The target was a bacterial ABC transporter substrate-binding domain protein.

Target sequence: MIGPKRIICLTEETTELFYLLGIEERIVGISAYTVRPLRAKKEKPKISAFINGNIKRIKELKPDLVIGFSDIQSDLAKNLIAEGLNVLVTNQRTILEIFDTLSLLGSIVGKGNETQKLIEGWKRKLDEIERVYSSKSQPSVFFKNGMNRS

Starting binder sequence: DFDAIIRLFWWYLQRQALRIALEIVRLRGRERGEDDDDFDEEDEEEFEEIFEELQEIAIQIIEEFEEELEEAFR

Computed backbone of the complex, before any changes:
């Protein structure tokens, strides 16, 4: 087993990635606002309070890594570091940046190849969707023929 | 059949909702003369209320998007 073994995941994409990779046993805590995946919501301990966090509860779970959301959790990250915890803060904002973050996380947990395969599949789906929407987004021809009676 | 795409957009919407909720709380704090660094328990409660409202909007957006995908790929 490569990488951290007791991870607190405070973002949904991190939590769901680890379920997709089959390493959900490494998750010892999740954000209380987690919706996906439903299994995580049902079975994982929750950390309430997004911004200020509950340091005592986090320490009681004995994590070897806390993965957080960047700018709204900066005070939490500072306090966790002061308590001697390993903290990774990620600041993805777009779908492409989410892919970059997930690639990093997959490598950290020893699942880099599996993660890359997931990302490549998602990119192919996005390309397909974009092509379909591009072919339908000629509104002057398509909508003028249908809208001349308004 | 669109679960992968719906997942990606849901993750994206969650990142936007968190940022929007934070920006709203900070704007209201500035209107009261507060610094952004004065994020107290009342601000966190307000953040949570706004974030929950944004979740309802995100669910509606996803439902409409899924219907659009089904129609486009018919």
């Amino acid at each position: 087993m490569i990488g951290p073994k007791r991870i607190i995941c405070l973002t949904e994409e991190t939590t769901e990635l680890f379920y997709l990779l089959g390493i959900e046993e490494r998750i010892v805590g999740i954000s209380a606002y987690t919706v996906r995946p439903l299994r995580a919501k049902k079975e994982k301990p929750k950390i309430s309070a997004f911004i200020n966090g509950n340091i005592k509860r986090i320490k009681e779970l004995k994590p070897d890594l806390v993965i957080g959301f960047s700018d709204i959790q900066s005070d939490l990250a500072k306090n966790l570091i002061a308590e001697g915890l390993n903290v990774l803060v990620t600041n993805q904002r777009t779908i492409l940046e989410i892919f970059d973050t997930l690639s990093l996380l997959g490598s950290i947990v020893g699942k880099g190849n599996e993660t890359q395969k997931l990302i490549e599949g998602w990119k192919r789906k996005l390309d397909e969707i974009e092509r379909v929407y591009s072919s339908k987004s000629q509104p002057s021809v398509f909508f003028k023929n249908g809208m001349n009676r308004s | 059949d669109f679960d992968a795409i719906i997942r990606l957009f849901w993750w994206y919407l969650q990142r936007q909702a968190l940022r929007i909720a934070l920006e709203i709380v900070r704007l209201r704090g500035r209107e009261r003369g507060e610094d952004d660094d004065d994020f107290d328990e009342e601000d966190e409660e307000e953040f949570e209320e706004i974030f929950e409202e944004l979740q309802e909007i995100a669910i509606q957006i996803i439902e409409e998007f899924e219907e659009e995908l089904e129609e486009a790929f018919r």

All structures and binding effects were computed by a model, not measured.

## Trial 1: F9M and E44D

In the starting design, the initial parent, binder F9 lay against target I95, while binder E44 touched target I51 and hydrogen-bonded to I51 and N52. The edited design ranked about level with the parent and was not kept. M9 met target F142 instead, and the shorter D44 only grazed the F50–N52 loop, suggesting that the glutamate's hydrogen bonds were dispensable here.

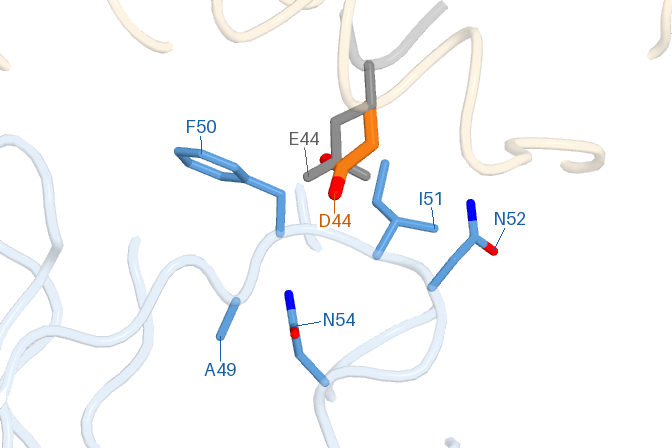
E44D beside target A49–N52 and N54, with the old side chain gray, the new one orange and target residues blue. Dashes in these pictures mark polar contacts in a single prediction; the description keeps to bonds found in a majority of the models.

## Trial 2: W11K and F51M

Binder W11, in the first helix, sat among target E13, E16, I98, L102 and W122, hydrogen-bonding to E16. Binder F51, in the second helix, touched target Y33 and F50. Predicted affinity fell sharply, and both edits were dropped. K11 formed a salt bridge with E16 but lost I98, L102 and W122, while M51 kept only Y33. Lost nonpolar packing probably outweighed the new charge pair, though the edits were not separated.

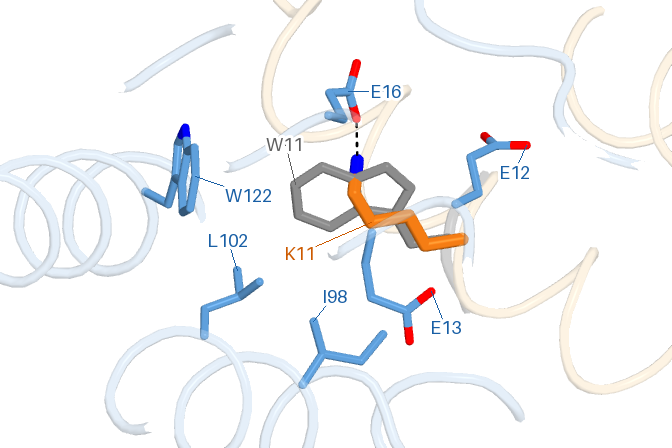
W11K with target E12, E13, E16, I98, L102 and W122.

## Trial 3: F39M

Binder F39, in the loop between the helices, rested on target I51. Methionine was predicted to be harmless, and the parent stayed. M39 still reached I51, so this greasy contact apparently needed no ring.

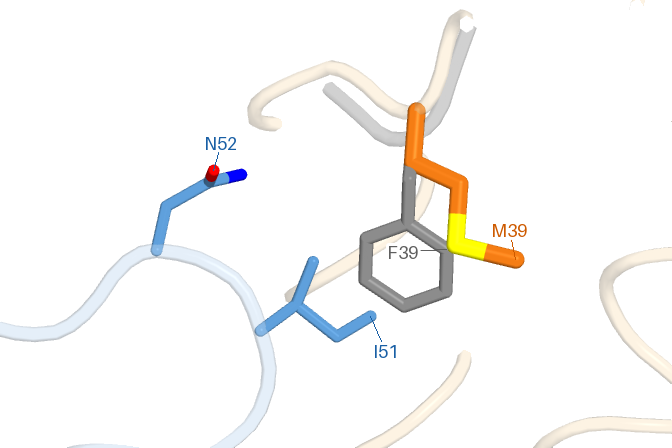
F39M near target I51 and N52.

## Trial 4: F65M

Binder F65, in the second helix, leaned on target Y133. The edit left the ranking about the same and was set aside. M65 had no lasting target contact, implying that the aromatic pairing contributed little.

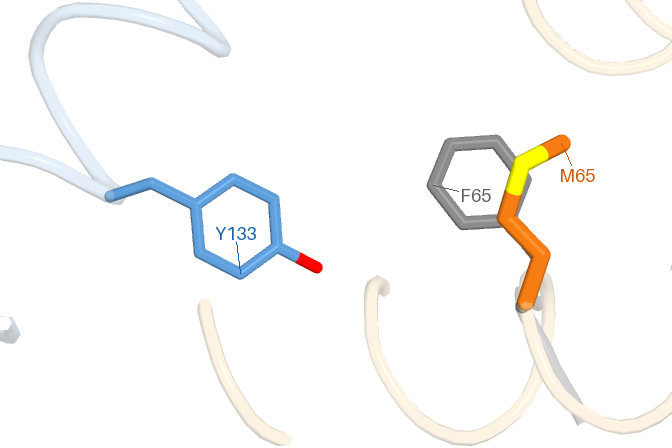
F65M beside target Y133.

## Trial 5: R19Y

Binder R19 formed a salt bridge with target D71 but also lay against the like-charged target R93. Predicted affinity hardly moved, so arginine stayed. Y19 touched target F69, S70, I72 and R93 and hydrogen-bonded to R93. New packing and relief from repulsion may have offset the lost bridge.

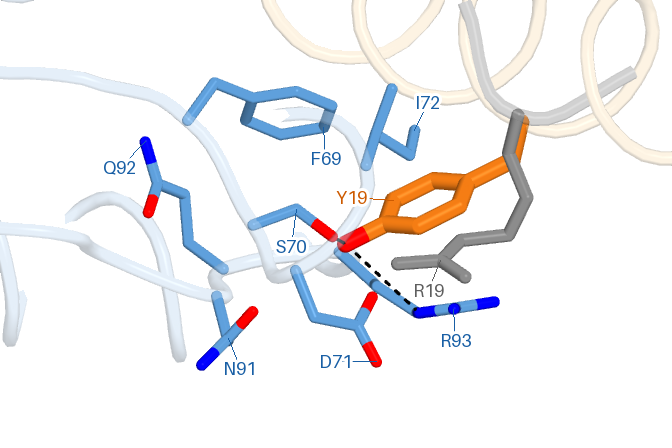
R19Y with target F69–I72 and N91–R93.

## Trial 6: E48K and F65M

Binder E48 touched and hydrogen-bonded to target Y33, and binder F65 contacted target Y133. By the model, the pair was about as likely to bind as the parent and was not kept. K48 retained the packing without the hydrogen bond, and M65 again lacked a stable contact. Charge at position 48 seemed to matter little.

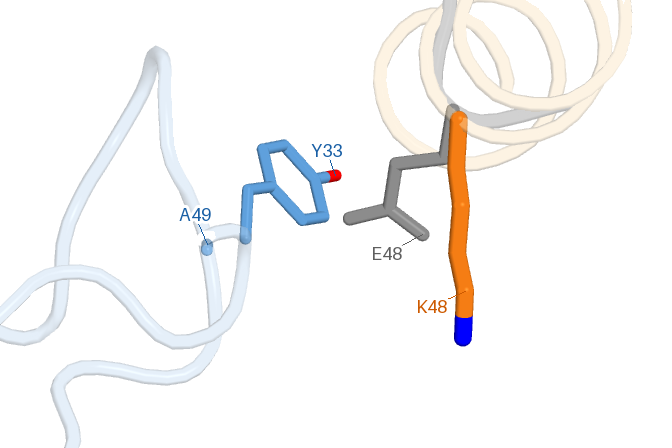
E48K near target Y33 and A49.

## Trial 7: W10Y

Binder W10 hydrogen-bonded to target E12 and lay against V35 and R36. The swap was predicted to be neutral, leaving the parent in place. Y10 preserved these interactions, probably because tyrosine also combines a flat ring with a hydrogen-bond donor.

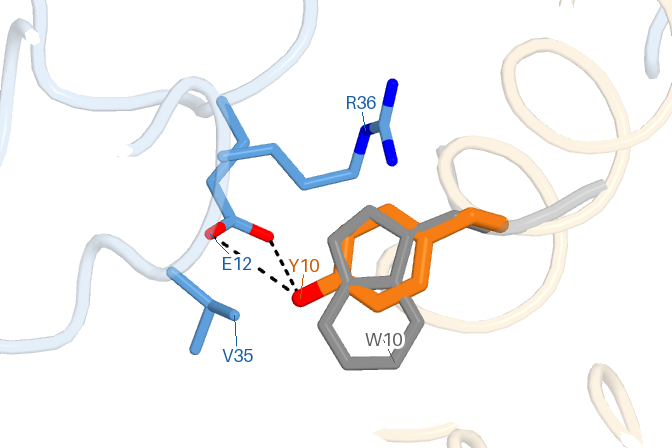
W10Y with target E12, V35 and R36.

## Trial 8: A58V

Binder A58, in the second helix, had no consistent target contact. With valine the design ranked higher and became the parent. V58 made no such contact either, although binder L18 shifted from target F50 to Y33, binder F39 gained F50, and binder F47 and F51 lost some packing. The contacts did not explain the gain; valine may have adjusted how the helices fit together.

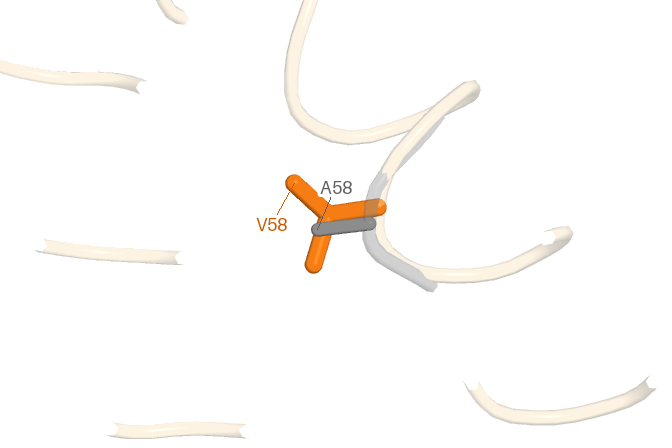
A58V, with no target residue close enough to draw.

## Trial 9: Y12E and I20E

Binder Y12 touched target T94, I95, F142 and G146 and hydrogen-bonded to the N145 backbone; binder I20 had no regular target partner. Together the edits were predicted to be harmless, but were not adopted. Binder E12 kept T94 and I95 and hydrogen-bonded to the I95 backbone, while binder E20 stayed off the target. The ring's reach toward F142 appeared optional.

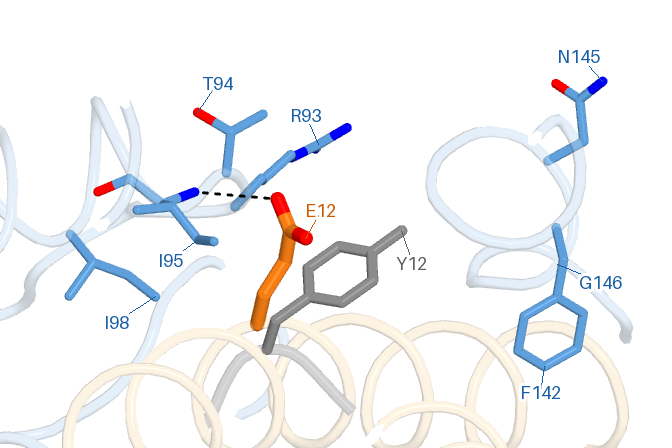
Y12E with target R93–I95, I98, F142, N145 and G146.

## Trial 10: W11I

Binder W11 spanned target E13 and E16 and the nonpolar I98, L102 and W122. Isoleucine made the design far less likely to bind, by the model, and was discarded. I11 touched only E13 and E16 and could not donate the hydrogen bond to E16. Like lysine, it missed the nonpolar residues, suggesting that the site needed tryptophan's size and shape as well as its greasiness.

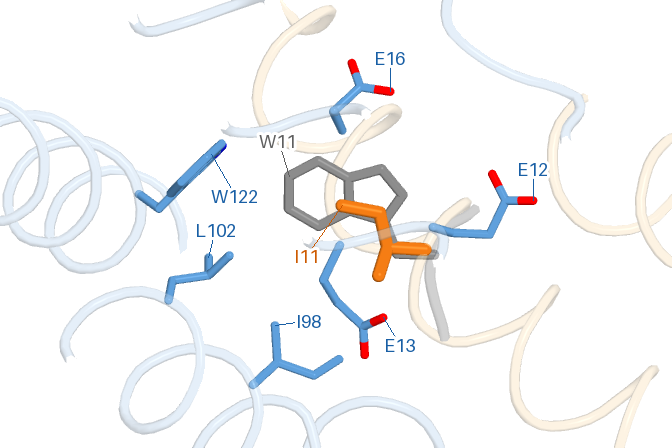
W11I with target E12, E13, E16, I98, L102 and W122.

## Trial 11: R7M and R15N

Binder R7 touched target L20 and formed a salt bridge with E16, but sat near the positive target R36. Binder R15 was salt-bridged to target E13. The pair was predicted to improve binding and joined A58V in the new parent. M7 lay against target E16, L20, R36 and W122, while N15 hydrogen-bonded to E13 and touched F69. Less repulsion and better packing may have repaid the lost bridges, but neither edit could be credited alone.

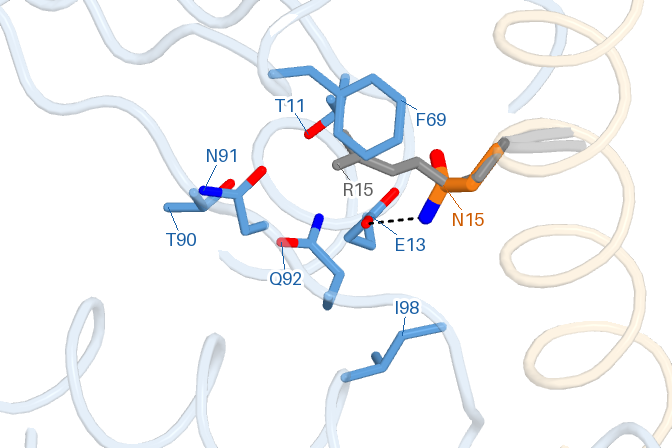
R15N with target T11, E13, F69, T90–Q92 and I98.

## Trial 12: F47I

Binder F47, in the second helix, nestled against target Y33, F50 and I51. The edit was predicted to be harmful and was dropped. I47 kept only F50, and binder L22 also lost target I51. The smaller, branched side chain probably could not cover this broad patch.

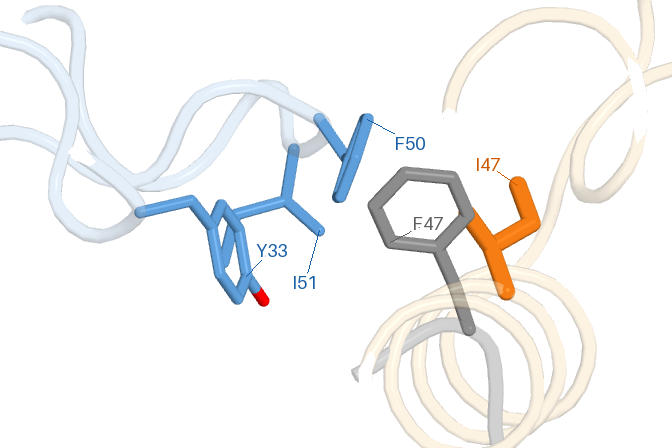
F47I with target Y33, F50 and I51.

## Trial 13: A4V and F47R

Binder A4 only brushed target W122 and K125, while binder F47 covered target Y33, F50 and I51. This variant ranked lower, so the parent stood. V4 packed against both W122 and K125. R47 touched F50 and I72 and hydrogen-bonded to the I72 backbone, but lost Y33 and I51. Given trial 12, losing the ring was the likelier cause.

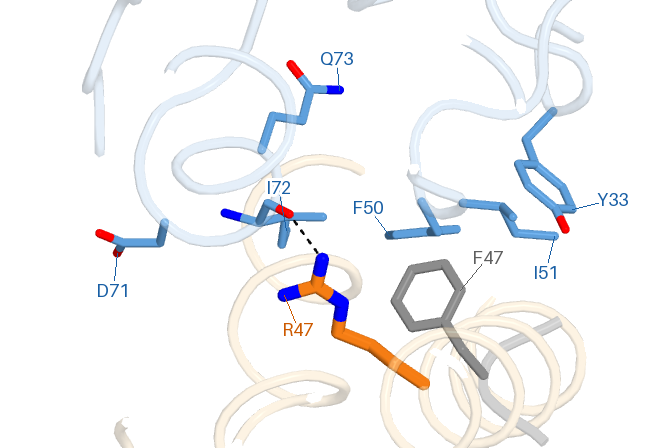
F47R with target Y33, F50, I51 and D71–Q73.

## Trial 14: L22F and E71T

Binder L22 contacted target I51 and I72; binder E71 had no persistent target contact. The ranking was essentially unchanged, and neither edit was kept. F22 met the same isoleucines and T71 stayed clear, so the extra bulk at 22 apparently fitted without adding much.

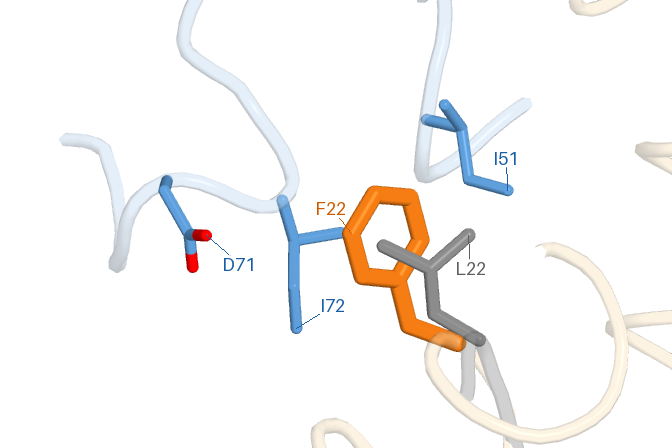
L22F near target I51, D71 and I72.

## Trial 15: F39I and I61T

Binder F39 touched target I51 and used its backbone to hydrogen-bond to N52, while binder I61 rested on target F142. Predicted affinity held steady, and the parent remained. I39 and T61 preserved all these contacts. As in trial 3, position 39 seemed content with another nonpolar side chain.

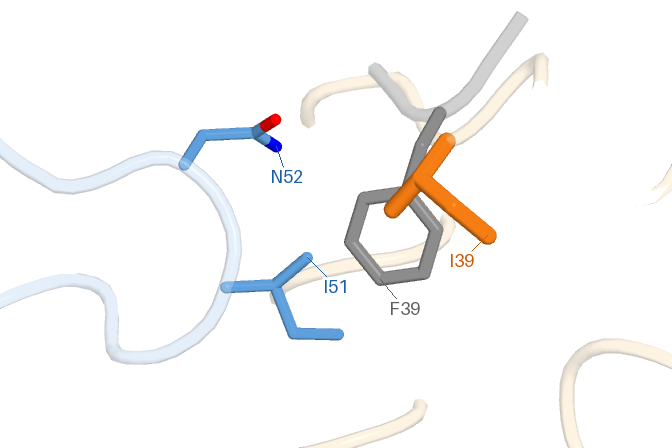
F39I near target I51 and N52.

## Trial 16: L8M and F47L

Binder L8 sat among target I95, F99, W122 and L126, and binder F47 lay on target Y33, F50 and I51. The combination was predicted to impair binding and was rejected. M8 kept leucine's partners, whereas L47 lost I51. Every replacement at 47 had given up I51, pointing to that position, although a cost from M8 could not be excluded.

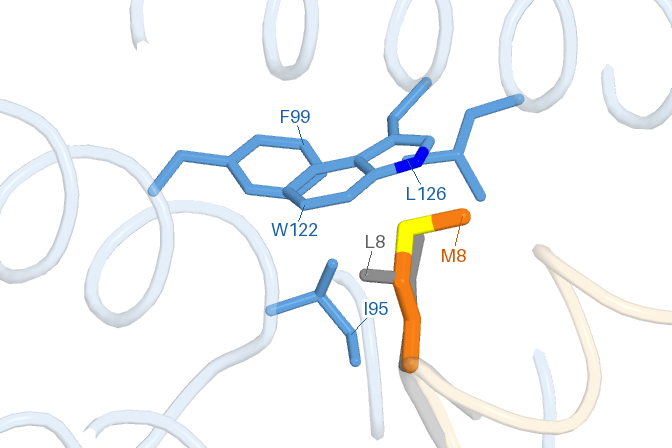
L8M with target I95, F99, W122 and L126.

## Trial 17: Y12W and L13E

Binder Y12 touched target R93, T94, I95, F142 and G146, and binder L13 touched F142. By the model, binding was about as likely as before, and the edits were not retained. W12 covered similar ground, adding N145 and a hydrogen bond to the R93 backbone; binder E13 still met F142. With trial 9, this suggested a permissive position 12.

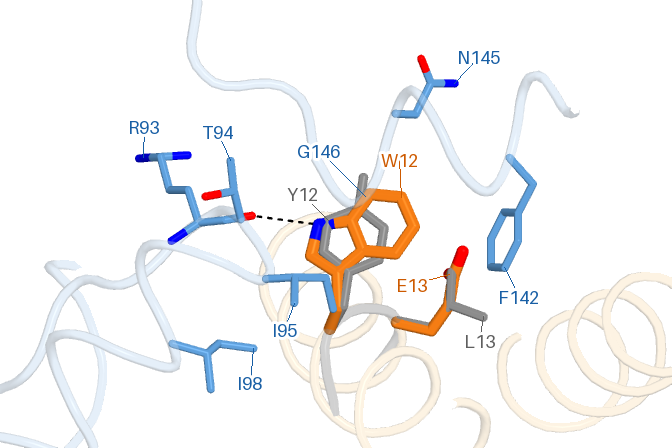
Y12W and L13E with target R93–I95, I98, F142, N145 and G146.

## Trial 18: E71D

Binder E71, late in the second helix, made no sustained target contact. Shortening it was predicted to be neutral, and the parent stayed. The new aspartate kept the charge and also stayed off the target, which probably explained the indifference.

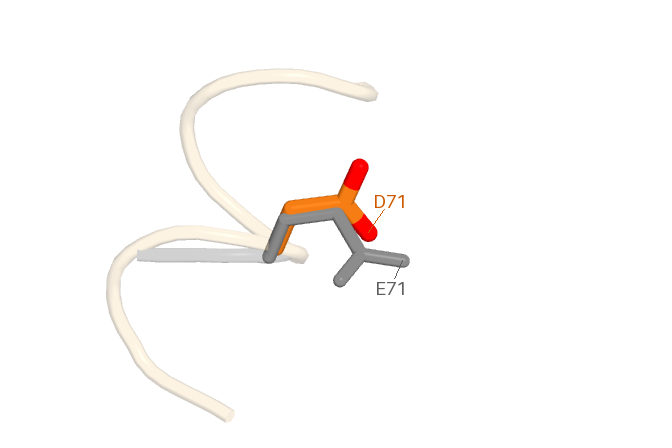
E71D, with no target residue within drawing range.

## Trial 19: A4V and E68R

Binder A4 skimmed target W122 and K125, and binder E68 skimmed target Y133 and S140. The design ranked alongside the parent and was not kept. V4 settled against W122, while R68 only grazed Y133. Both positions seemed peripheral, further implicating F47R in trial 13.

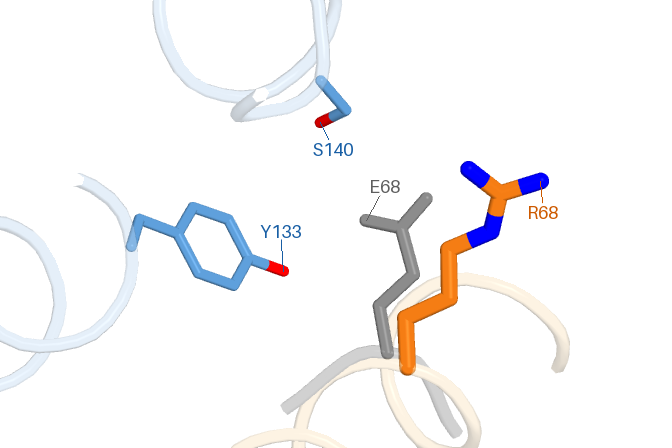
E68R near target Y133 and S140.

## The best design and what the target wants

The best design came from trial 11 and carried R7M, R15N and A58V. It ranked above the start, and its predicted interface was confident.

Final binder sequence: DFDAIIMLFWWYLQNQALRIALEIVRLRGRERGEDDDDFDEEDEEEFEEIFEELQEIVIQIIEEFEEELEEAFR

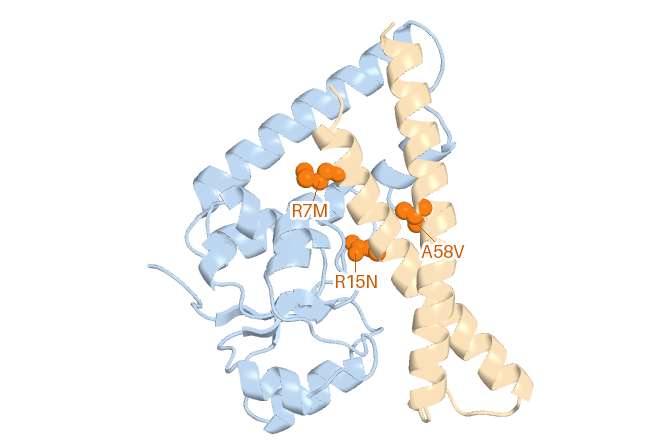
The final complex, with the target pale blue, the binder pale orange and side chains changed from the start as orange spheres.

The predictions favored two aromatic anchors on the binder. Position 11 wanted tryptophan, reaching target I98, L102 and W122 while hydrogen-bonding to E16. Position 47 wanted phenylalanine across target Y33, F50 and I51. Every variant with an aliphatic or positive side chain at either position ranked lower, far lower at 11, even when it gained a salt bridge or hydrogen bond.

Around these anchors, the model favored neutral M7 and N15, as a pair, over arginines, and valine over alanine at 58. Binder I5, L8, L69 and F73 supplied nonpolar packing along the target helix running from W122 to V132, though they were little tested. Position 10 accepted either hydrogen-bonding aromatic tried, and 22 and 39 accepted other nonpolar side chains. Positions 4, 12, 19, 48, 65, 68 and 71 appeared tolerant. The main thing to avoid, by these predictions, was trading an anchor's broad ring for a smaller or charged side chain.